# Mutating a minibinder against bacterial ribosomal protein bS6

The starting design is a 75-residue minibinder with three helices and a short strand, and its target is bS6, a protein of the bacterial small ribosomal subunit.

Target sequence: MNEYETVVVTQPNTTESDHTKISSKLSSLIERGSGRLFYAKDMGQKTLAYPIKKQTKAVYTCFDYAGAGDVVQDFERALRIDENVLRFLTVVKNTNVDIEARAAEIVAKGEDISPAVEETATAPIVKNLDEGDSSEGDSSDDAEREE

Starting design: NLFMEFRRLFRRAKALILRMLGPGAEVRGNVDEDNEDDLASGAEFMLVYAKEAAKEPDPELDEISREYLEAVRRQ

Folding the sequences together gives this model.
Amino acid sequence: MNEYETVVVTQPNTTESDHTKISSKLSSLIERGSGRLFYAKDMGQKTLAYPIKKQTKAVYTCFDYAGAGDVVQDFERALRIDENVLRFLTVVKNTNVDIEARAAEIVAKGEDISPAVEETATAPIVKNLDEGDSSEGDSSDDAEREE
Amino acid sequence: NLFMEFRRLFRRAKALILRMLGPGAEVRGNVDEDNEDDLASGAEFMLVYAKEAAKEPDPELDEISREYLEAVRRQ
């Protein structure tokens, strides 16, 4: 079972209900197997340097999850047919993931990272995401780079 | 030729991501590599992802980003 990260770019007028539809679809696909949605991160509305379908703004959302390959295939299929979705990118982030260990690691970093209102027009969540891979013997020290 | 430049930038950004993620890494998406608009917008969001994934400043990433913005401006 692999860890994936899917970044979805949606039209700027995408409603909160439309975003929830996307995340609910992923959750439902994961629940059919033994996967886990680790987090969904709203990267906010960004100004596109290269317009897509004449849109100069778009909303970026990042999903980090573990699942079998059919979860990815089915999720990407749903993204292809969603009229709000302009682009998506999926990476295989880790192979042979221990779901419980990875989930615990994310929770530990989440306690150190207020999901608070540090979000701005840029992608501030991105700069908080130095998770998961400092092997300094345990978890706590990743917070060394909150700033 | 902007098409060829966007294709080069897209491929460089993808290679950078694969290097950051290590062995077994894979990148998928809905970019048609024969379509200029897809290549350009694909390169842009690969650069956004790479900036998020970078654990430290990466001069190659900065260079690709700068070249990408210059290419977009010439469009």
């Amino acid at each position: 079972m692999n860890e994936y990260e899917t970044v979805v770019v949606t039209q700027p007028n995408t409603t909160e209900s439309d975003h929830t539809k996307i995340s609910s679809k992923l959750s439902s696909l994961i629940e059919r197997g033994s996967g886990r949605l680790f987090y969904a991160k709203d990267m906010g509305q960004k100004t596109l340097a290269y317009p897509i379908k004449k849109q100069t703004k778009a909303v970026y959302t990042c999903f980090d999850y573990a699942g079998a390959g059919d979860v990815v295939q089915d999720f990407e299929r749903a993204l292809r047919i969603d009229e709000n979705v302009l682009r998506f990118l999926t990476v295989v982030k880790n192979t042979n993931v221990d779901i419980e260990a990875r989930a615990a690691e994310i929770v530990a970093k989440g306690e150190d990272i207020s999901p608070a209102v540090e979000e701005t027009a840029t992608a501030p969540i991105v700069k908080n995401l130095d998770e998961g891979d400092s092997s300094e013997g345990d978890s706590s020290d990743d917070a060394e780079r909150e700033e | 030729n902007l098409f060829m430049e966007f294709r080069r930038l897209f491929r460089r950004a993808k290679a950078l991501i694969l290097r950051m993620l290590g062995p077994g890494a894979e990148v998928r998406g809905n970019v048609d590599e024969d379509n200029e608009d897809d290549l350009a917008s694909g390169a842009e969001f690969m650069l956004v992802y790479a900036k998020e994934a970078a654990k430290e400043p990466d001069p190659e990433l900065d260079e690709i980003s700068r070249e990408y913005l210059e290419a977009v401006r010439r469009q």

The binder's strand pairs with the target's sheet, making backbone hydrogen bonds to target Thr90 and Val92. Helix 2 lies across the sheet, presenting binder Phe45 and Tyr49, while all three helices meet at the target's loop residue Tyr50.

All structures and binding effects here come from computation, with no experiment behind them. Each mutant is made from, and compared with, the best design so far, called the parent.

## E52L

According to the prediction, this mutant binds no differently from the parent. Leucine in helix 2 gives up the glutamate's salt bridge to target Lys41 but still rests against target Met43, suggesting the bridge is dispensable.

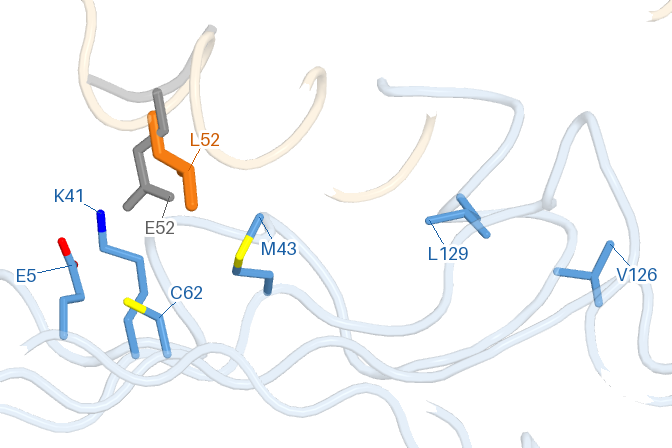
E52L near target Lys41 and Met43, with the old side chain gray, the new one orange and target residues blue. In every panel, a dashed line is a polar contact in that particular model; the text follows the consensus of the predictions, so the two can differ.

## E26A

From what the model says, E26A likely leaves binding unchanged. This strand residue hydrogen-bonds to target Val92 through its backbone, which alanine does just as well.

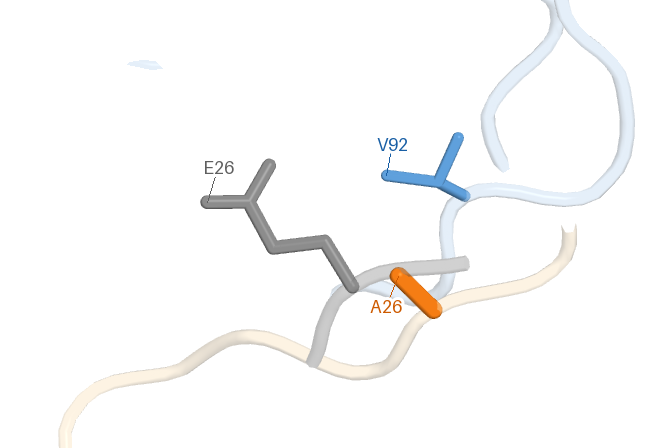
E26A beside target Val92.

## N30H

Our model estimates that N30H makes little difference to binding. The loop asparagine touches target Arg87 and hydrogen-bonds to target Phe88, whereas histidine only grazes target Arg80. Binder Ser41 gains contact with target Arg87, which may compensate.

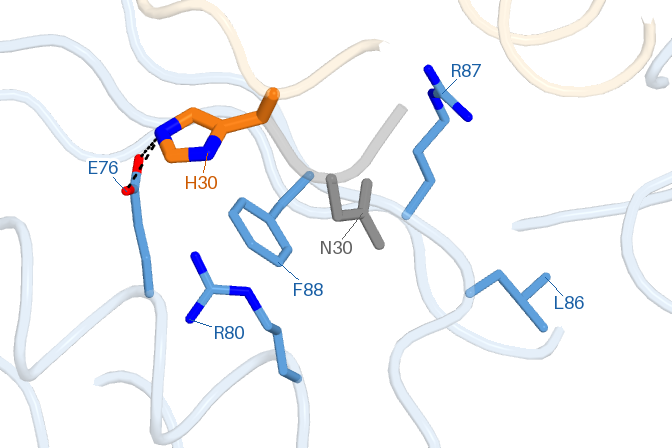
N30H near target Arg80, Arg87 and Phe88.

## V48M

After V48M, predicted affinity is on a par with the parent's. Methionine in helix 2 keeps valine's contacts with target Lys46 and Tyr60 and also reaches target Met43, to no evident benefit.

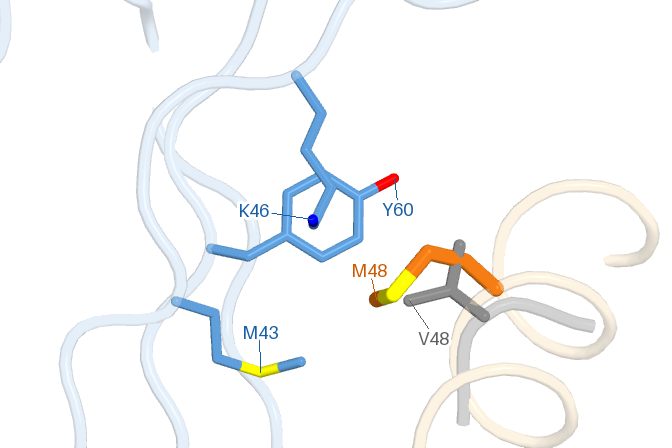
V48M among target Met43, Lys46 and Tyr60.

## Y68R

The prediction has this mutant binding worse than the parent. Both side chains only skim target Ala49 and Tyr50, but binder Phe6 loses its contact with that tyrosine. The helix 3 aromatic may help organize the binder around this loop.

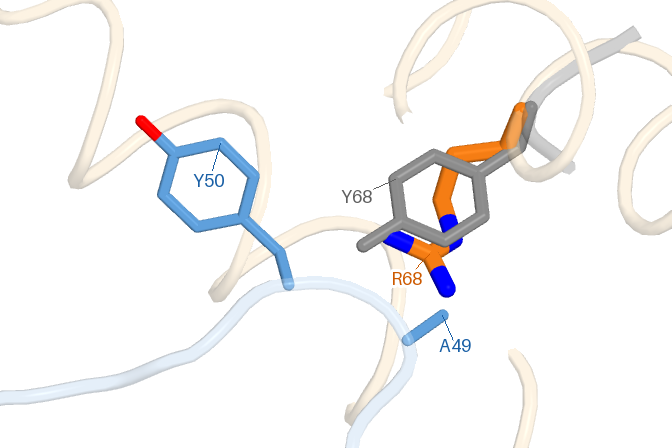
Y68R near target Ala49 and Tyr50.

## F45Y

Going by the model, F45Y likely has no effect on binding. Tyrosine keeps the ring against target Val9, Tyr60 and Arg87 through Leu89, and adds a hydrogen bond to the target's Phe88 backbone. That bond may just repay the cost of burying a hydroxyl.

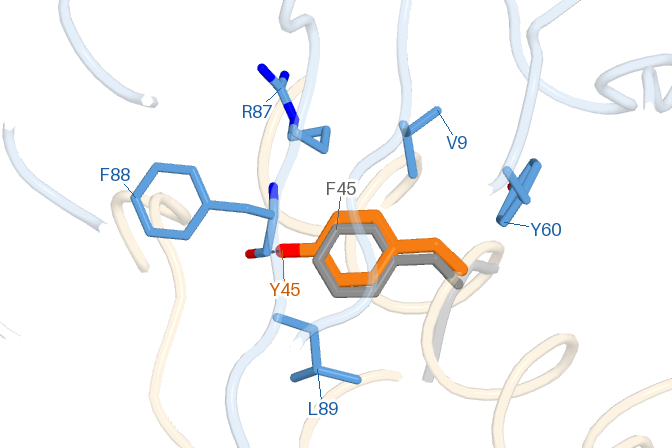
F45Y amid target Val9, Tyr60, Phe88 and Leu89.

## G29V

The model estimates that G29V boosts binding. Glycine hardly reaches target Phe88 and Leu89, while valine sits firmly against Leu89. Its branched side chain also suits a strand, so both packing and backbone preference may contribute. This mutant becomes the parent.

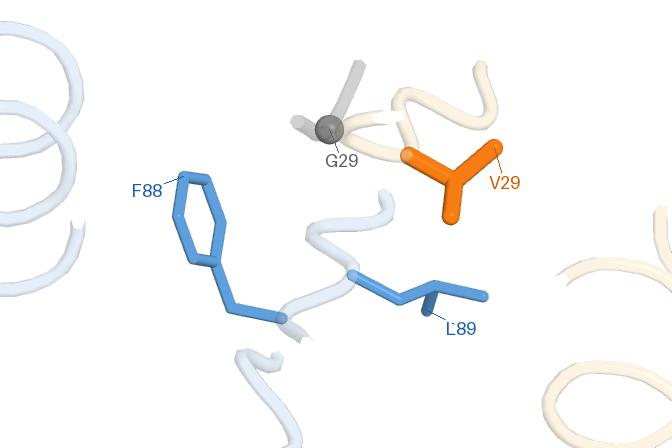
G29V beside target Phe88 and Leu89.

## Y68D/L69F

After this pair, the binder is expected to lose a great deal of affinity. Both helix 3 positions lose their light contact with the target loop, and binder Val72 and Gln75 let go of target Tyr50. The damage fits a supporting role for binder Tyr68, although L69F could share the blame.

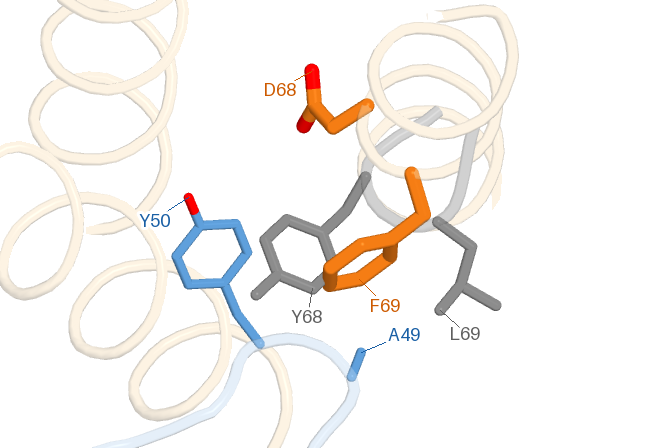
Y68D/L69F near target Ala49 and Tyr50.

## D38S/Y49N

According to the prediction, this mutant binds worse than the parent. Serine loses the salt bridge to target Arg87. Asparagine touches target Val7 and Leu89 but gives up tyrosine's hydrogen bond to target Glu5 and its contact with target Val91. Either helix 2 mutation could be responsible.

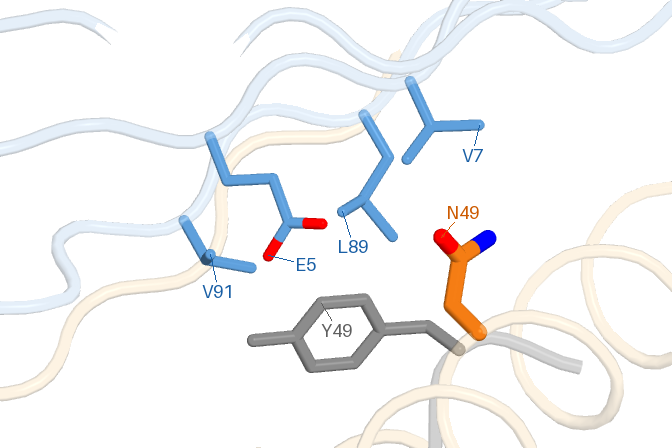
Y49N near target Glu5, Val7, Leu89 and Val91.

## E26P/R28E

From what the model says, this pair likely diminishes binding. Proline has no amide hydrogen, and the strand's backbone bond to target Val92 disappears. Glutamate keeps the backbone bond to target Thr90 but replaces arginine's salt bridge to target Glu76 with a like charge. Both are plausible causes.

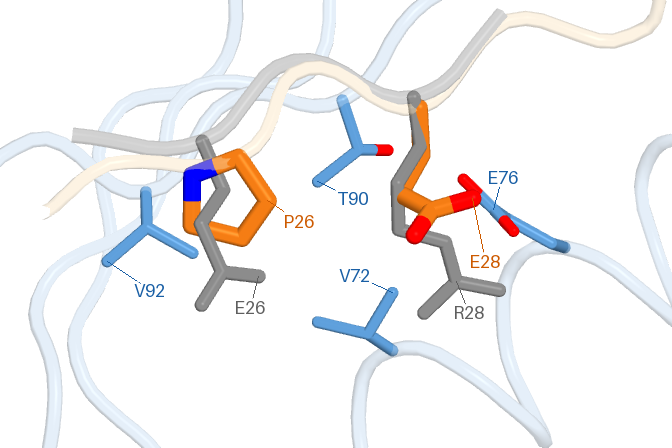
E26P/R28E near target Glu76, Thr90 and Val92.

## R73F

Our model estimates no real change in binding for R73F. The helix 3 arginine has no lasting contact with the target, and phenylalanine merely brushes target Ala49. Binder Gln75 loses its hydrogen bond to target Tyr50 without apparent cost.

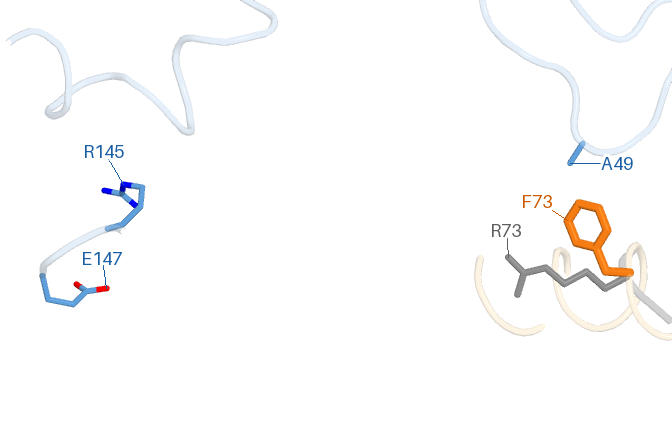
R73F near target Ala49.

## F45W

With F45W, the model expects a loss in affinity relative to the parent. Tryptophan keeps target Arg87 and Leu89 but loses target Val7, Val9, Tyr60 and Phe88, and binder Asn30 loses its hydrogen bonds to Phe88. The indole is probably too bulky to settle into this hydrophobic patch.

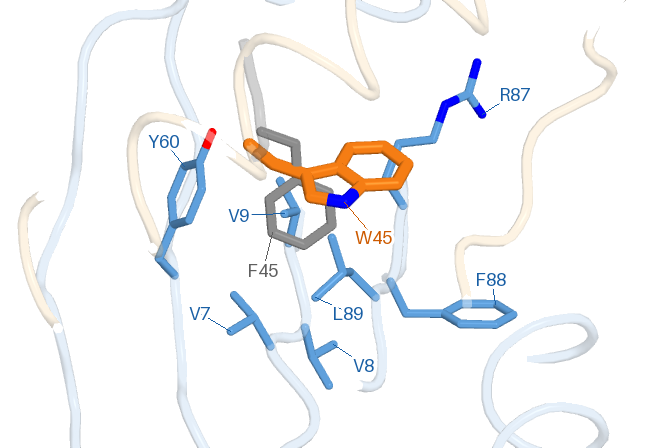
F45W among target Val7, Val9, Tyr60, Arg87 and Leu89.

## F6R/R28L

The prediction puts this mutant's binding below the parent's. Arginine in helix 1 stays against target Tyr50 and adds a hydrogen bond to it. Leucine contacts target Thr90 and Val92 but cannot form the salt bridge to target Glu76. Both mutants lacking binder Arg28 fare worse, which suggests that bridge matters, though each carries a second mutation.

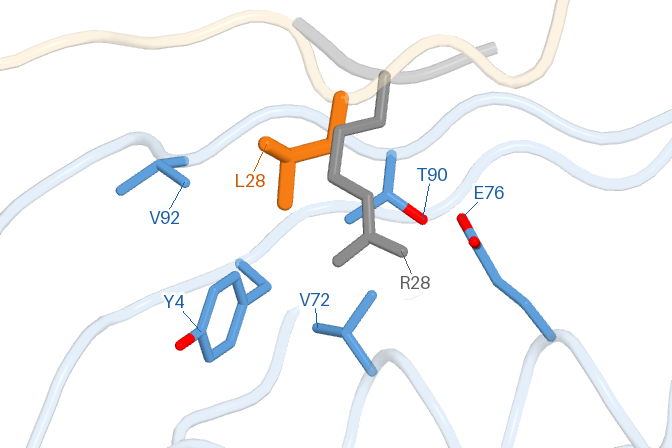
R28L near target Glu76, Thr90 and Val92.

## V29M/E52K

By the model's account, this pair likely enhances binding. Methionine keeps the strand's contact with target Leu89, and nearby binder Val31 now reaches target Arg87. Lysine trades salt bridges to target Lys41 and Lys46 for one to target Glu5, and it lies against target Met43 and Cys62, despite the like charge of target Lys93 close by.

The new charge pairing is an appealing explanation, but neither mutation is tested alone. Both pass into the new parent.

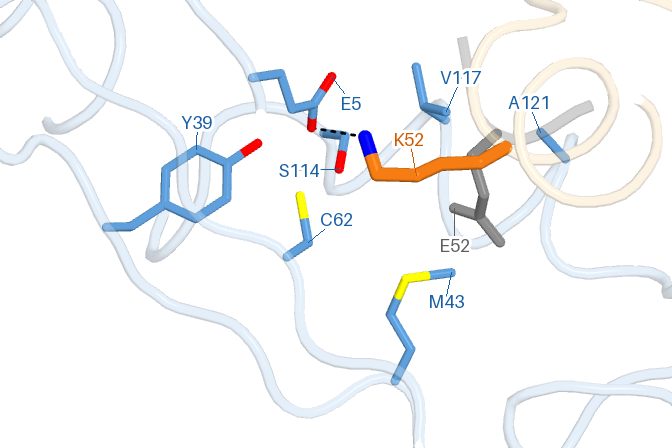
E52K near target Glu5, Met43 and Cys62.

## L69G

The model estimates that L69G leaves binding about where it is. Leucine only grazes target Ala49, and glycine loses even that. This helix 3 side chain seems to contribute little, although that does not show that phenylalanine was harmless here.

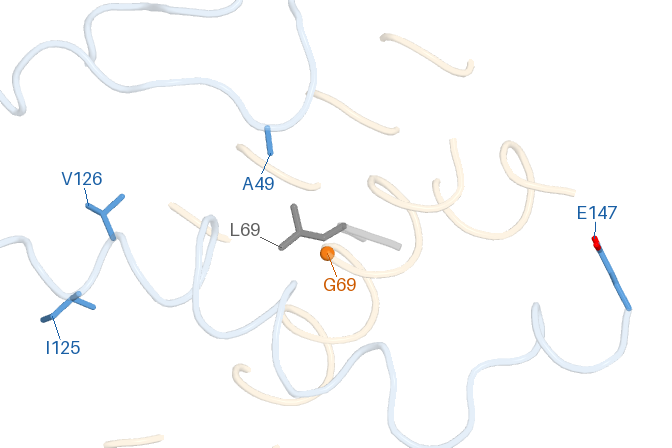
L69G near target Ala49.

## A50M

After A50M, predicted affinity falls below the parent's. Neither residue at this helix 2 position holds a contact with the target. Binder Asn30 loses a backbone bond to target Phe88, but the contacts offer no clear explanation. Crowding within the binder is one possibility.

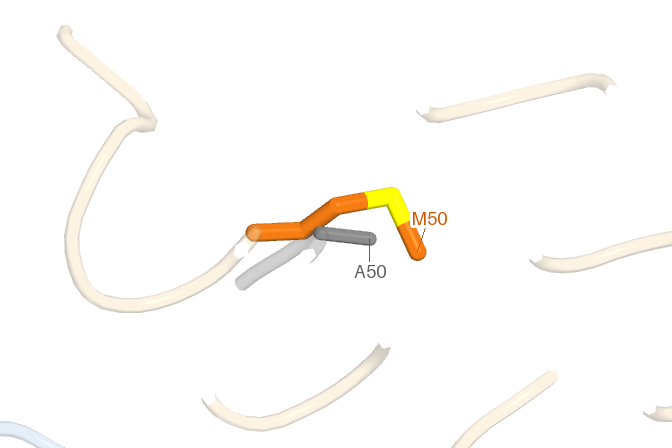
A50M, with no target residue close enough to be drawn.

## V27Y/A50F

According to the prediction, this mutant binds far worse than the parent. Tyrosine on the strand keeps valine's contact with target Val91 and adds target Leu89, while phenylalanine stays clear of the target. The binder shifts position, and its Val31 loses target Arg87. Bulk at binder position 50 is again suspect, but V27Y may also contribute.

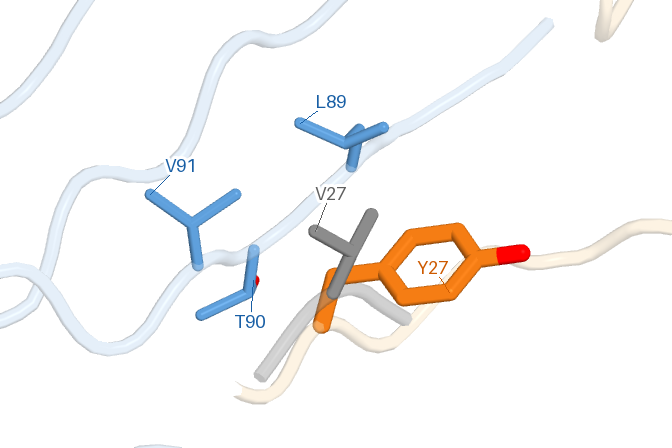
V27Y beside target Leu89, Thr90 and Val91.

## M46N

From what the model says, M46N likely weakens binding. The helix 2 methionine lies against target Leu89, which the shorter, polar asparagine scarcely reaches. Losing hydrophobic cover over that leucine is a reasonable explanation.

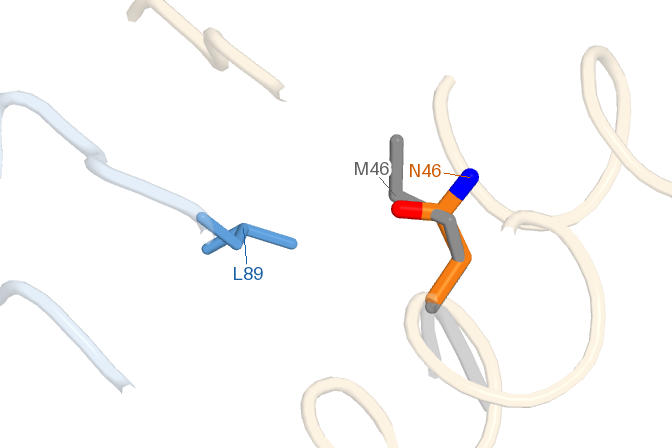
M46N beside target Leu89.

## F45L

Our model estimates that F45L strengthens binding. Leucine contacts the same target residues as phenylalanine: Val7, Val9, Tyr60, Arg87, Phe88 and Leu89. Elsewhere, binder Val72 regains target Tyr50, while some contacts slip, including binder Tyr49's with target Val7.

The contacts alone do not explain the gain. With tyrosine neutral and tryptophan worse, a snug site that accepts a single ring but prefers something smaller is a fair inference. F45L is kept.

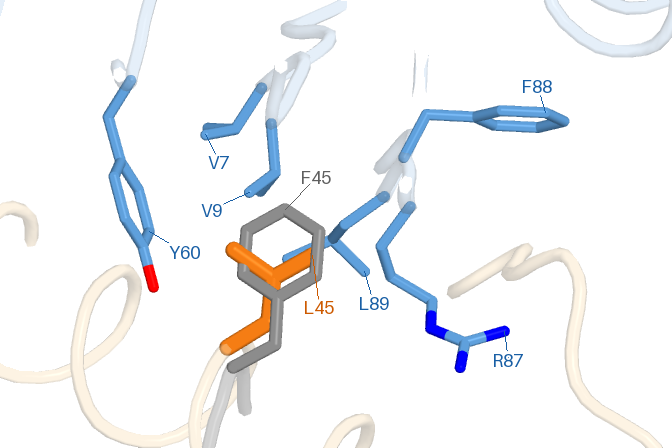
F45L among target Val7, Val9, Tyr60, Phe88 and Leu89.

## The resulting design

The best design overall is G29M/F45L/E52K relative to the start, with position 29 reached by way of valine. It is predicted to bind far better than the starting design, and its interface is modelled with confidence.

Final sequence: NLFMEFRRLFRRAKALILRMLGPGAEVRMNVDEDNEDDLASGAELMLVYAKKAAKEPDPELDEISREYLEAVRRQ

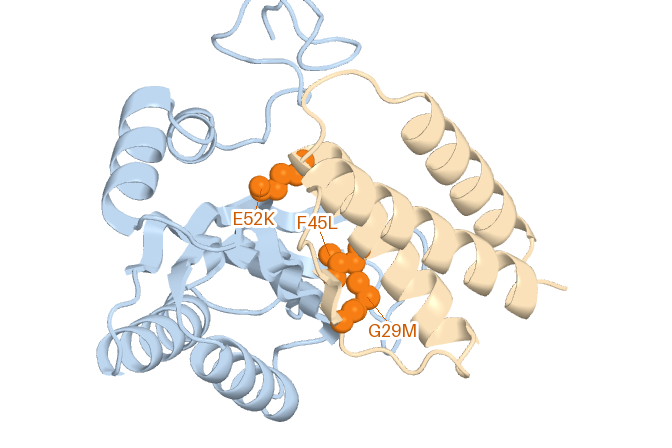
The final complex, with the target pale blue, the binder pale orange and the side chains that differ from the start as orange spheres.

## What this target wants from a binder

The predictions favor well-fitted hydrophobic side chains over the target's sheet, especially around its Leu89. On the binder, that means leucine at 45 and valine or methionine at 29. Methionine is also preferred to asparagine at 46, even though its direct contact is absent from the final model.

They also favor a strand that can pair with target Thr90 and Val92, with complementary polar groups around the hydrophobic center. The best design sets binder Arg28 against target Glu76, binder Asp38 against target Arg87, and binder Tyr49 and Lys52 against target Glu5. Support for these pairings comes from double mutants, so their individual worth is uncertain.

At the target's loop, binder Glu44 hydrogen-bonds to the backbone, while binder Phe6, Asp37, Ala40, Val72 and Gln75 surround target Tyr50. Keeping binder Tyr68 is favored, apparently for indirect support of this cluster.

The predictions argue against tryptophan at binder position 45, bulky residues at 50 and, less certainly, proline at 26. Added contacts alone, as with V48M and F45Y, bring no predicted gain.